Designing an antibody Fv against a DUF4160 domain-containing protein

How does an antibody grip a surface where opposite charges lie among greasy side chains and exposed backbone? This site on a DUF4160 domain-containing protein from Rhodobacterales poses that problem. Its loops offer aspartates, tyrosines and a phenylalanine, while its strands and a helix offer arginines. Any polar group that the binder covers gives up water and needs a partner in return.

The target sequence: MPVLVRLQYCVIAMYSNDHNPPHFHILGFDGREAEMRLANLEVAKGNVDRRAIKEAVAWAEPRLDKLKETWNDLQS

The starting design: VH: QVQLVQSGAEVKKPGSSVKVSCKASGDSFSKYLYSWVRQAPGQGLEWMGGIILKRGEINYAPKFQDTVTITADKSTNTVYMEMRSLRSEDTAVYYCASNGQDEGSRSALGPWGQGTLVTVSS VL: QSALTQPASVSGSPGQSITISCTGTSSNIGDSDSVSWYQQHPGKAPKLMIFDVSDRPSGVSNRFSGSKSGNTASLTISGLQVEDEADYYCSSLSIDVQGFVFGGGTKLTVL

Predicted starting complex, target first:
Amino acid sequence: MPVLVRLQYCVIAMYSNDHNPPHFHILGFDGREAEMRLANLEVAKGNVDRRAIKEAVAWAEPRLDKLKETWNDLQS
Amino acid sequence: QVQLVQSGAEVKKPGSSVKVSCKASGDSFSKYLYSWVRQAPGQGLEWMGGIILKRGEINYAPKFQDTVTITADKSTNTVYMEMRSLRSEDTAVYYCASNGQDEGSRSALGPWGQGTLVTVSS
Amino acid sequence: QSALTQPASVSGSPGQSITISCTGTSSNIGDSDSVSWYQQHPGKAPKLMIFDVSDRPSGVSNRFSGSKSGNTASLTISGLQVEDEADYYCSSLSIDVQGFVFGGGTKLTVL
């Protein structure tokens, strides 16, 4: 199960054997998706509602070290 | 680039069920959200629920959660809406809509199917 | 009972501009970039006219424009034509249903 958390505007997911650079996926409830880079918390690919982006950044920012560990574990 | 064609009109008795189909043509059936929206005679649009196949995700508006089931058949590119325990106030036109009209418009509903009239009367 | 409030009707003359309002809350309009507008002629399916507050799909006339201020989104139709006579609905992505909500609709009459 690749889901890390269910938020109000999106679901955050991270996958094994995914492409670099390190990122997580923002899954919007309208079916749109975006990839957000761990290095700078910016969208690298796709788009979702800006409320989902804002929520994802707020959730991820205090957890960045843990997220980088999770990425490394999933790609090993 | 997606076209949606719905099944024909139905007349049902109270207490029965109806299953409306929505066949998608064009590319990337599994990519899009497929929503069901109803419109009672003389009334506005009401979102019922939607399905995203590639995630296996289905969301229902609370009003419909107990009586509506949304399913899909990937082999036929068809989405279904089944409504159970029909009442006369469920008489409406039922539309399917995707979010695949334009690449940039995935935040919205379009294209729409032609609509399916379901009449519930005794 | 609609989550988004629209006037029941508006009217205008050919060639004029009219605006249809759609008022919600900060959570469904004010902070949203996913507001859309639909045109529906009698007996027809809705047609997407505006998405993402102000963007037009391919094939929609630039006489249709969208905007938002505070908790109110607006659809403006310039150079009004008889063919614009229809019902218009606003919509937003809503966390309350994890899906879409619609306004109650506005009947546009072209006099």

All structures and outcomes here are a model's predictions, plausible but untested by experiment. Numbering runs sequentially along each chain, not by an antibody convention. Binder residues carry the label VH or VL, and unlabelled residues belong to the target. The starting design serves as the current lead until another beats it.

Q: Does the VH R55H/S105N design outperform the current lead at binding?

A: Yes, it is predicted to, and both replacements are carried forward. VH Arg55 forms a salt bridge with Glu33 and hydrogen bonds to the backbone of Gly28, Gly31 and Arg32. The shorter histidine instead hydrogen bonds to Tyr15 and Glu33, still resting against Leu27. VH Ser105 has no steady partner, whereas asparagine reaches the Gly31 backbone and lies against Arg32. VH Ser107 also gains a hydrogen bond to Asp30. Spreading the polar contacts may help, but neither replacement can be credited alone.

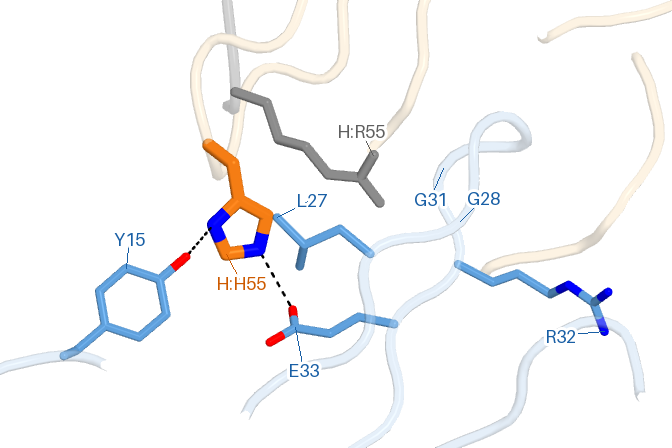
VH R55H, with the old side chain gray, the new one orange, and target residues including Tyr15, Leu27 and Glu33 blue. In every panel, a dashed line is a polar contact in that particular model; some don't hold up in repeat predictions, and the text doesn't count them.

Q: Is binding preserved, improved, or reduced following VH H55K/VL S34D?

A: Greatly reduced, in the prediction. No reliable arrangement of the complex emerges, so only the old contacts guide us. VL Ser34 hydrogen bonds to Arg32 and Asp49, and an aspartate there might repel the latter. Lysine may also fail to bridge Tyr15 and Glu33 as VH His55 does.

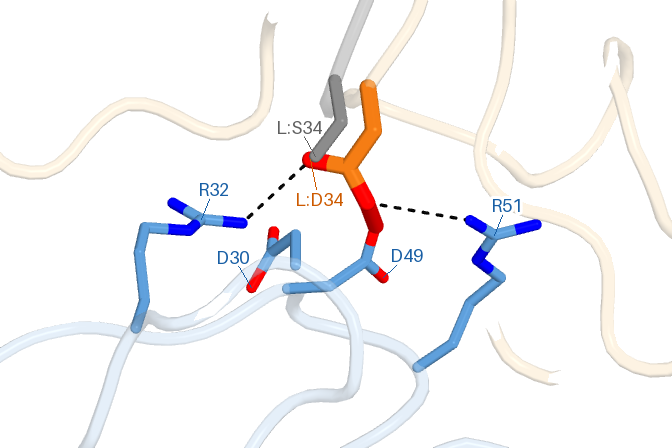
VL S34D with target Asp30, Arg32, Asp49 and Arg51.

Q: Briefly: VH S107T/VL L93N and binding?

A: Predicted binding is severely impaired, and the Fv cannot be placed with confidence. In the current lead, VH Ser107 hydrogen bonds to Asp30, while VL Leu93 lies against Asp30 and Asp49. Threonine's extra methyl may crowd the first contact, or asparagine may be a poor substitute for leucine's nonpolar surface.

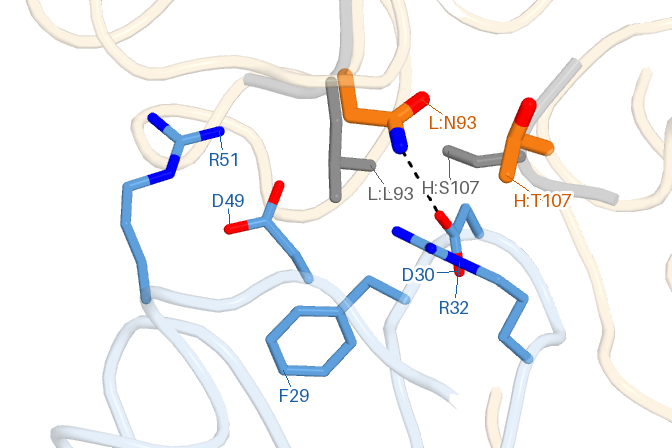
VL L93N and VH S107T with target Phe29, Asp30, Arg32 and Asp49.

Q: Is complex formation favoured or disfavoured by VL S32Q/F100R?

A: Strongly disfavoured, as modelled. VL Ser32 hydrogen bonds to Arg51, but glutamine only grazes Asp49 and Arg51. VL Phe100 rests on Asp30, but arginine hardly reaches it, despite the complementary charge. VH Asn99 and VH Ser107 also lose their hydrogen bonds to Asp30, suggesting that the fit around this aspartate is disturbed.

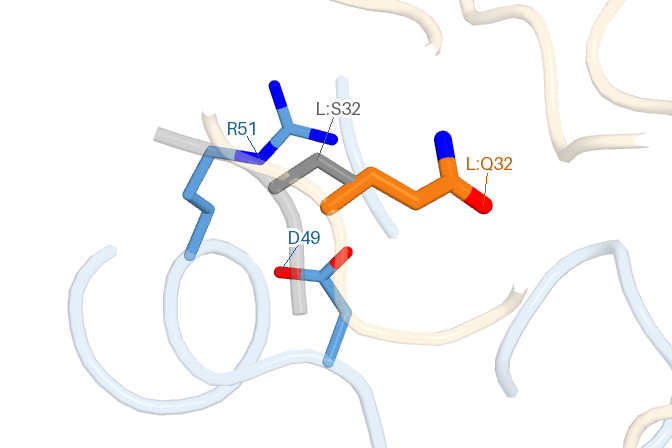
VL S32Q with target Asp49 and Arg51.

Q: Does VH I52T/S107W compromise recognition of the target?

A: Yes, predicted recognition is badly compromised, leaving no trustworthy structure. VH Ile52 sits against Gly31, and VH Ser107 against Asp30 and Arg32. Threonine reduces the nonpolar surface at the first position, while tryptophan exchanges a small hydroxyl for rings that may not fit. Either could be responsible.

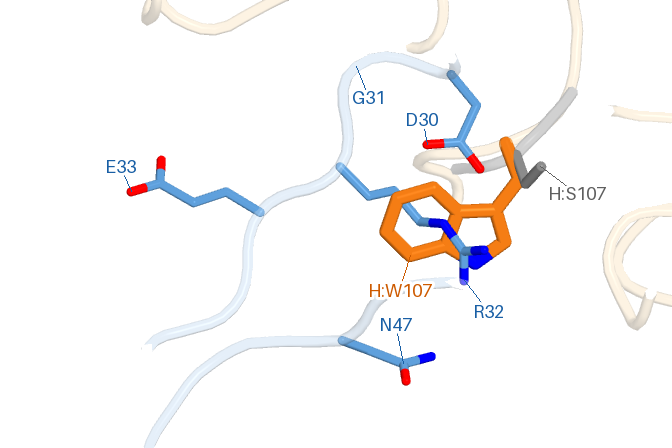
VH S107W laid onto the earlier design's pose, with target Asp30, Gly31, Arg32, Glu33 and Asn47.

Q: Is the VL I95P design likely to gain or lose affinity?

A: It is predicted to gain affinity, and it becomes the current lead. Proline touches Gln8 and Tyr9, as isoleucine does. VL Gln98 gains a hydrogen bond to the Leu7 backbone, although VL Ser32 and VL Ser34 lose theirs to Arg51 and Asp49. Proline restricts backbone rotation, so it plausibly holds CDR-L3 in a shape that suits the target's loop.

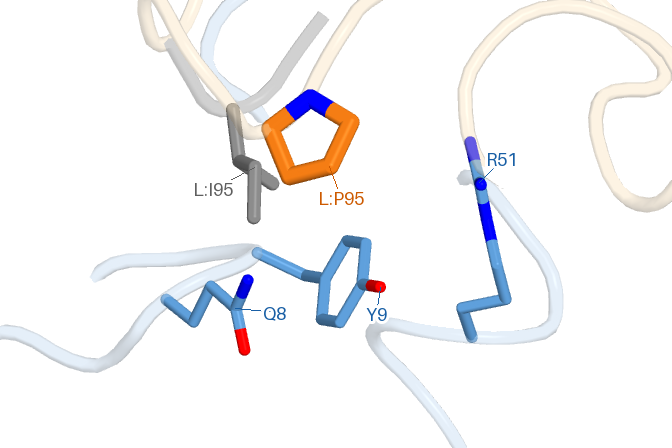
VL I95P with target Gln8, Tyr9 and Arg51.

Q: Does VH H55Y/Q101G outperform the current lead?

A: No, they are predicted to bind alike, so the lead stays. Tyrosine gives up the hydrogen bonds of VH His55 to Tyr15 and Glu33, but bonds to the Arg32 backbone and touches Met1 and Leu27, apparently an even trade. VH position 101 has no steady contact with either residue in place.

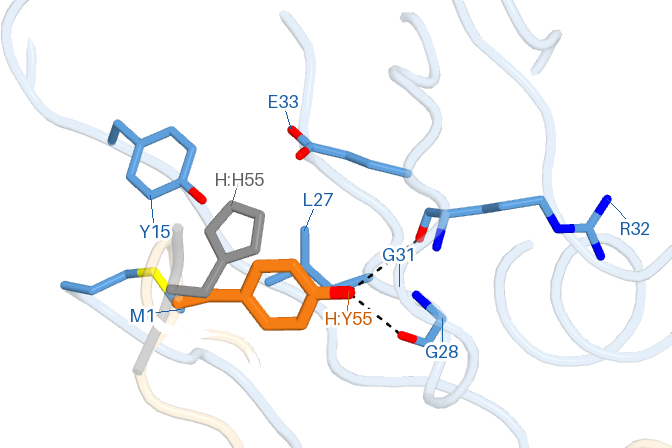
VH H55Y with target Met1, Tyr15, Leu27, Arg32 and Glu33.

Q: Is binding preserved, improved, or reduced following VH N59K/VL D33S?

A: Preserved, according to the model, and neither replacement is kept. VH Asn59 hydrogen bonds to Arg6 and touches Phe29; lysine retains only the Phe29 contact. VL Asp33 forms a salt bridge with Arg50, whereas serine hydrogen bonds to Asp49. The new bonds may offset those lost.

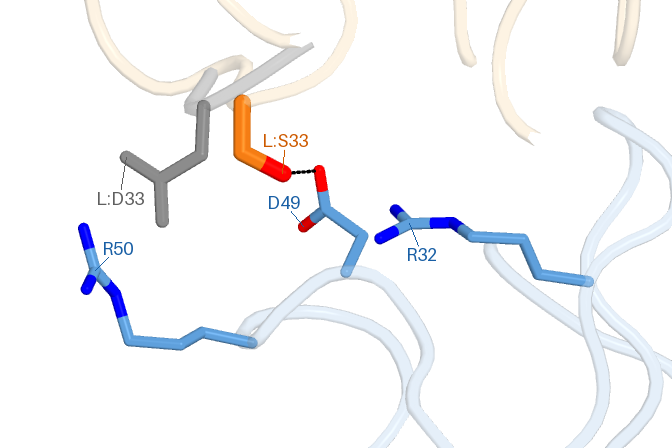
VL D33S with target Arg32, Asp49 and Arg50.

Q: Briefly: VL L93R and binding?

A: It sharply impairs predicted binding, and the model finds no convincing way to dock the Fv. VL Leu93 lies against Asp30 and Asp49, so a positive charge might look attractive. Yet arginine is long and costly to strip of water, and this position probably depends more on shape than on charge.

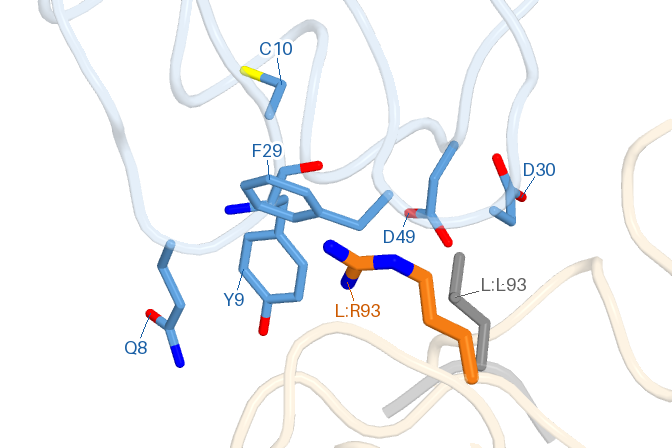
VL L93R with target Tyr9, Phe29, Asp30 and Asp49.

Q: Is complex formation favoured or disfavoured by VL D33Y?

A: Neither; computed formation is about the same, and the current lead stands. The salt bridge to Arg50 gives way to a tyrosine lying against that arginine, a common pairing for aromatic rings. Together with the earlier serine, this suggests that the salt bridge is replaceable.

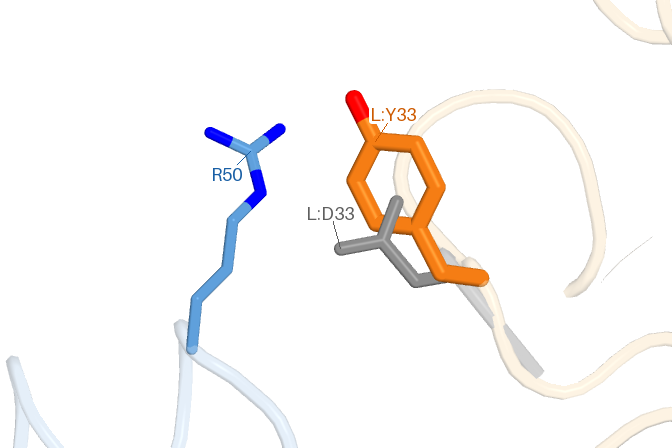
VL D33Y with target Arg50.

Q: Does VH N59F/VL S32D compromise recognition?

A: Yes, recognition is predicted to suffer. Phenylalanine touches Val11, Gly28 and Phe29 but cannot make the hydrogen bond of VH Asn59 to Arg6. VL Ser32 only brushes Arg50 and Arg51; aspartate settles against Arg50 without a salt bridge, and VL Asp33 now lies near the like-charged Asp49. Since the lysine design loses the Arg6 bond without harm, crowded negative charge or the ring's bulk seems a likelier cause.

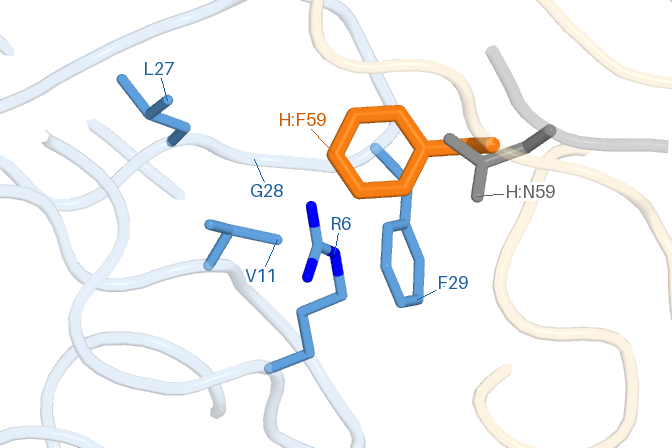
VH N59F with target Arg6, Val11, Gly28 and Phe29.

Q: Is VH L33Y/L53P likely to gain or lose affinity?

A: A gain is expected, and this design becomes the current lead. VH Leu33 touches Asp30, while tyrosine covers both Asp30 and Gly31, where the absent side chain leaves backbone open to a flat ring. VH position 53 has no steady contact before or after, but proline may reshape CDR-H2: VH His55 now lies against Tyr15 and Glu33, and VH Glu57 against Leu27. VH Asn99 and VH Asn105 lose their bonds to the target's backbone. The two replacements' contributions cannot be separated.

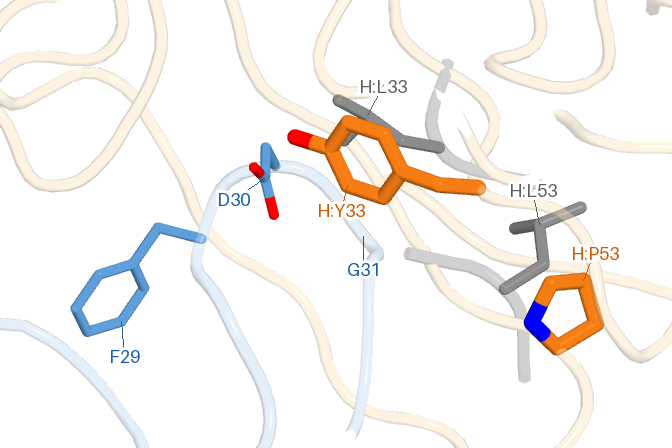
VH L33Y/L53P with target Phe29, Asp30 and Gly31.

Q: Does VH N99Y outperform the current lead?

A: No, it is predicted to underperform by a wide margin. VH Asn99 only skims Asp30, Gly31 and Arg32, whereas tyrosine presses against Asp30 and Gly31. However, VH Tyr33 leaves Asp30 for Glu33, and VH Ile52 loses Gly31. The new ring seems to compete for space that its neighbours already use well.

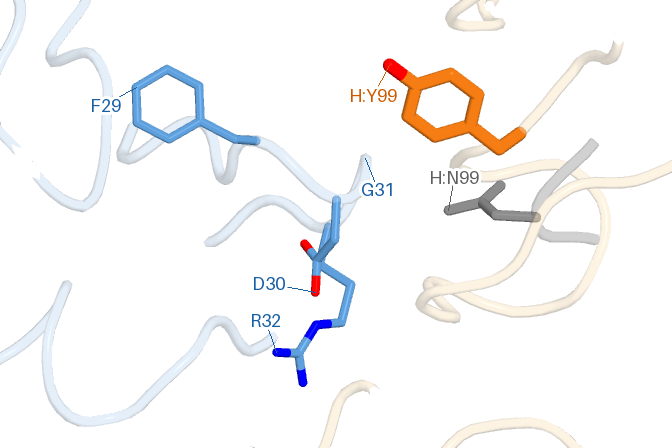
VH N99Y with target Phe29, Asp30, Gly31 and Arg32.

Q: Is binding preserved, improved, or reduced following VH Y33F/VL Q98L?

A: Much reduced, as computed. Phenylalanine keeps the contacts of VH Tyr33 with Asp30 and Gly31. Leucine still touches Phe29 but lacks the amide with which VL Gln98 bonds to the Leu7 and Gln8 backbone. That loss is the most direct explanation, though VH His55 also loses Tyr15, and the missing tyrosine hydroxyl may matter too.

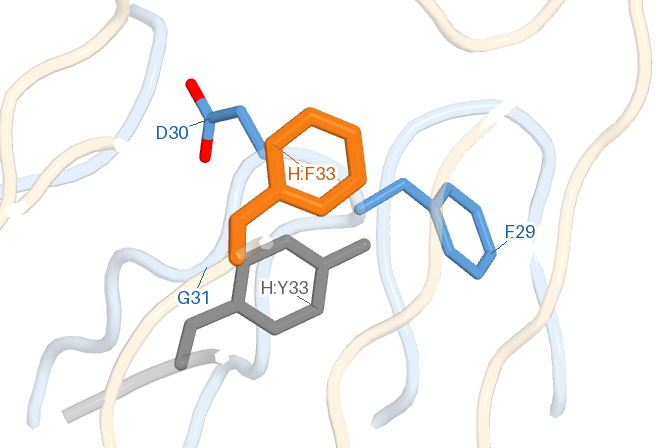
VH Y33F with target Phe29, Asp30 and Gly31.

Q: Briefly: VL G99E and binding?

A: It greatly impairs modelled binding. VL Gly99 lightly brushes Phe29, and glutamate finds no steady partner. The Fv shifts, separating VL Pro95 from Gln8, VH Glu57 from Leu27, and VH Asn59 from the Phe29 backbone. Glycine's small size or backbone freedom probably lets the surrounding loops seat properly.

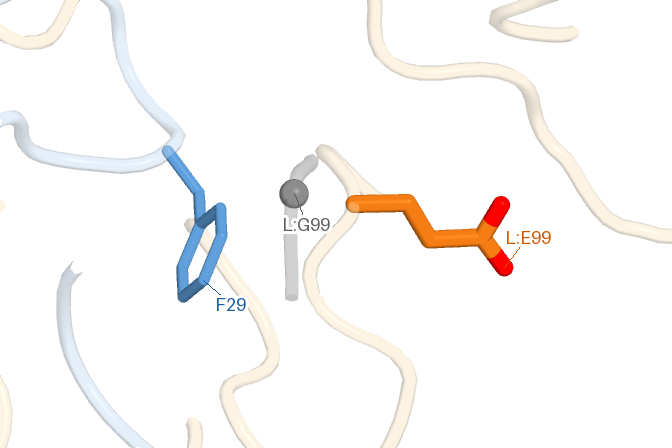
VL G99E with target Phe29.

Q: Is complex formation favoured or disfavoured by VH E57Q/VL L93W?

A: Heavily disfavoured, the model predicts. VH Glu57 forms a salt bridge with Arg6 and touches Val11 and Leu27; neutral glutamine only bonds to the Gly28 backbone. Tryptophan keeps the contacts of VL Leu93 with Phe29 and Asp30 but exchanges Asp49 for Tyr9, and VL Pro95 loses Gln8. Lost charge, added bulk or both could explain the result.

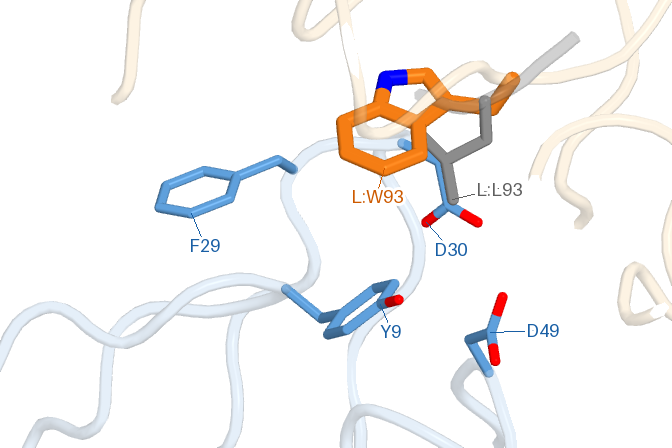
VL L93W with target Tyr9, Phe29, Asp30 and Asp49.

The best design overall carries VH L33Y/L53P/R55H/S105N and VL I95P. It is predicted to bind far better than the starting design, and its interface is modelled with confidence.

Its sequence: VH: QVQLVQSGAEVKKPGSSVKVSCKASGDSFSKYYYSWVRQAPGQGLEWMGGIIPKHGEINYAPKFQDTVTITADKSTNTVYMEMRSLRSEDTAVYYCASNGQDEGNRSALGPWGQGTLVTVSS VL: QSALTQPASVSGSPGQSITISCTGTSSNIGDSDSVSWYQQHPGKAPKLMIFDVSDRPSGVSNRFSGSKSGNTASLTISGLQVEDEADYYCSSLSPDVQGFVFGGGTKLTVL

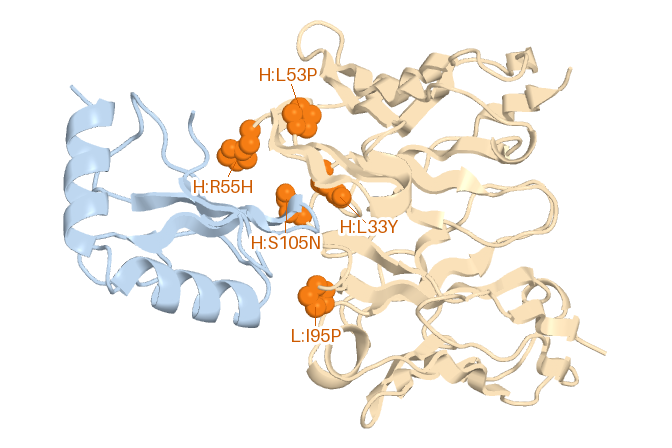
The whole final complex, with the target pale blue, the binder pale orange, and side chains that differ from the start as orange spheres.

What, then, does this target want from a binder? The predictions favour a close, uncharged fit around Phe29, Asp30 and Gly31: rings at VH Tyr33 and VL Phe100, aliphatic side chains at VH Ile52 and VL Leu93, and small hydrogen-bonding groups at VH Ser107 and VH Asn59. Around this centre, they favour VH Glu57 paired with Arg6, a polar ring at VH position 55, and VL Pro95 and VL Gln98 along the loop from Leu7 to Tyr9. Many of these preferences rest on paired replacements and remain tentative. VL position 33 is more forgiving, accepting aspartate, serine or tyrosine.

The predictions argue against bulk at VH Asn99, glutamate at VL Gly99, and probably further acids near Asp49. They also discourage adding arginine simply because a target aspartate is close, since around Asp30 shape appears to count for more than opposite charge.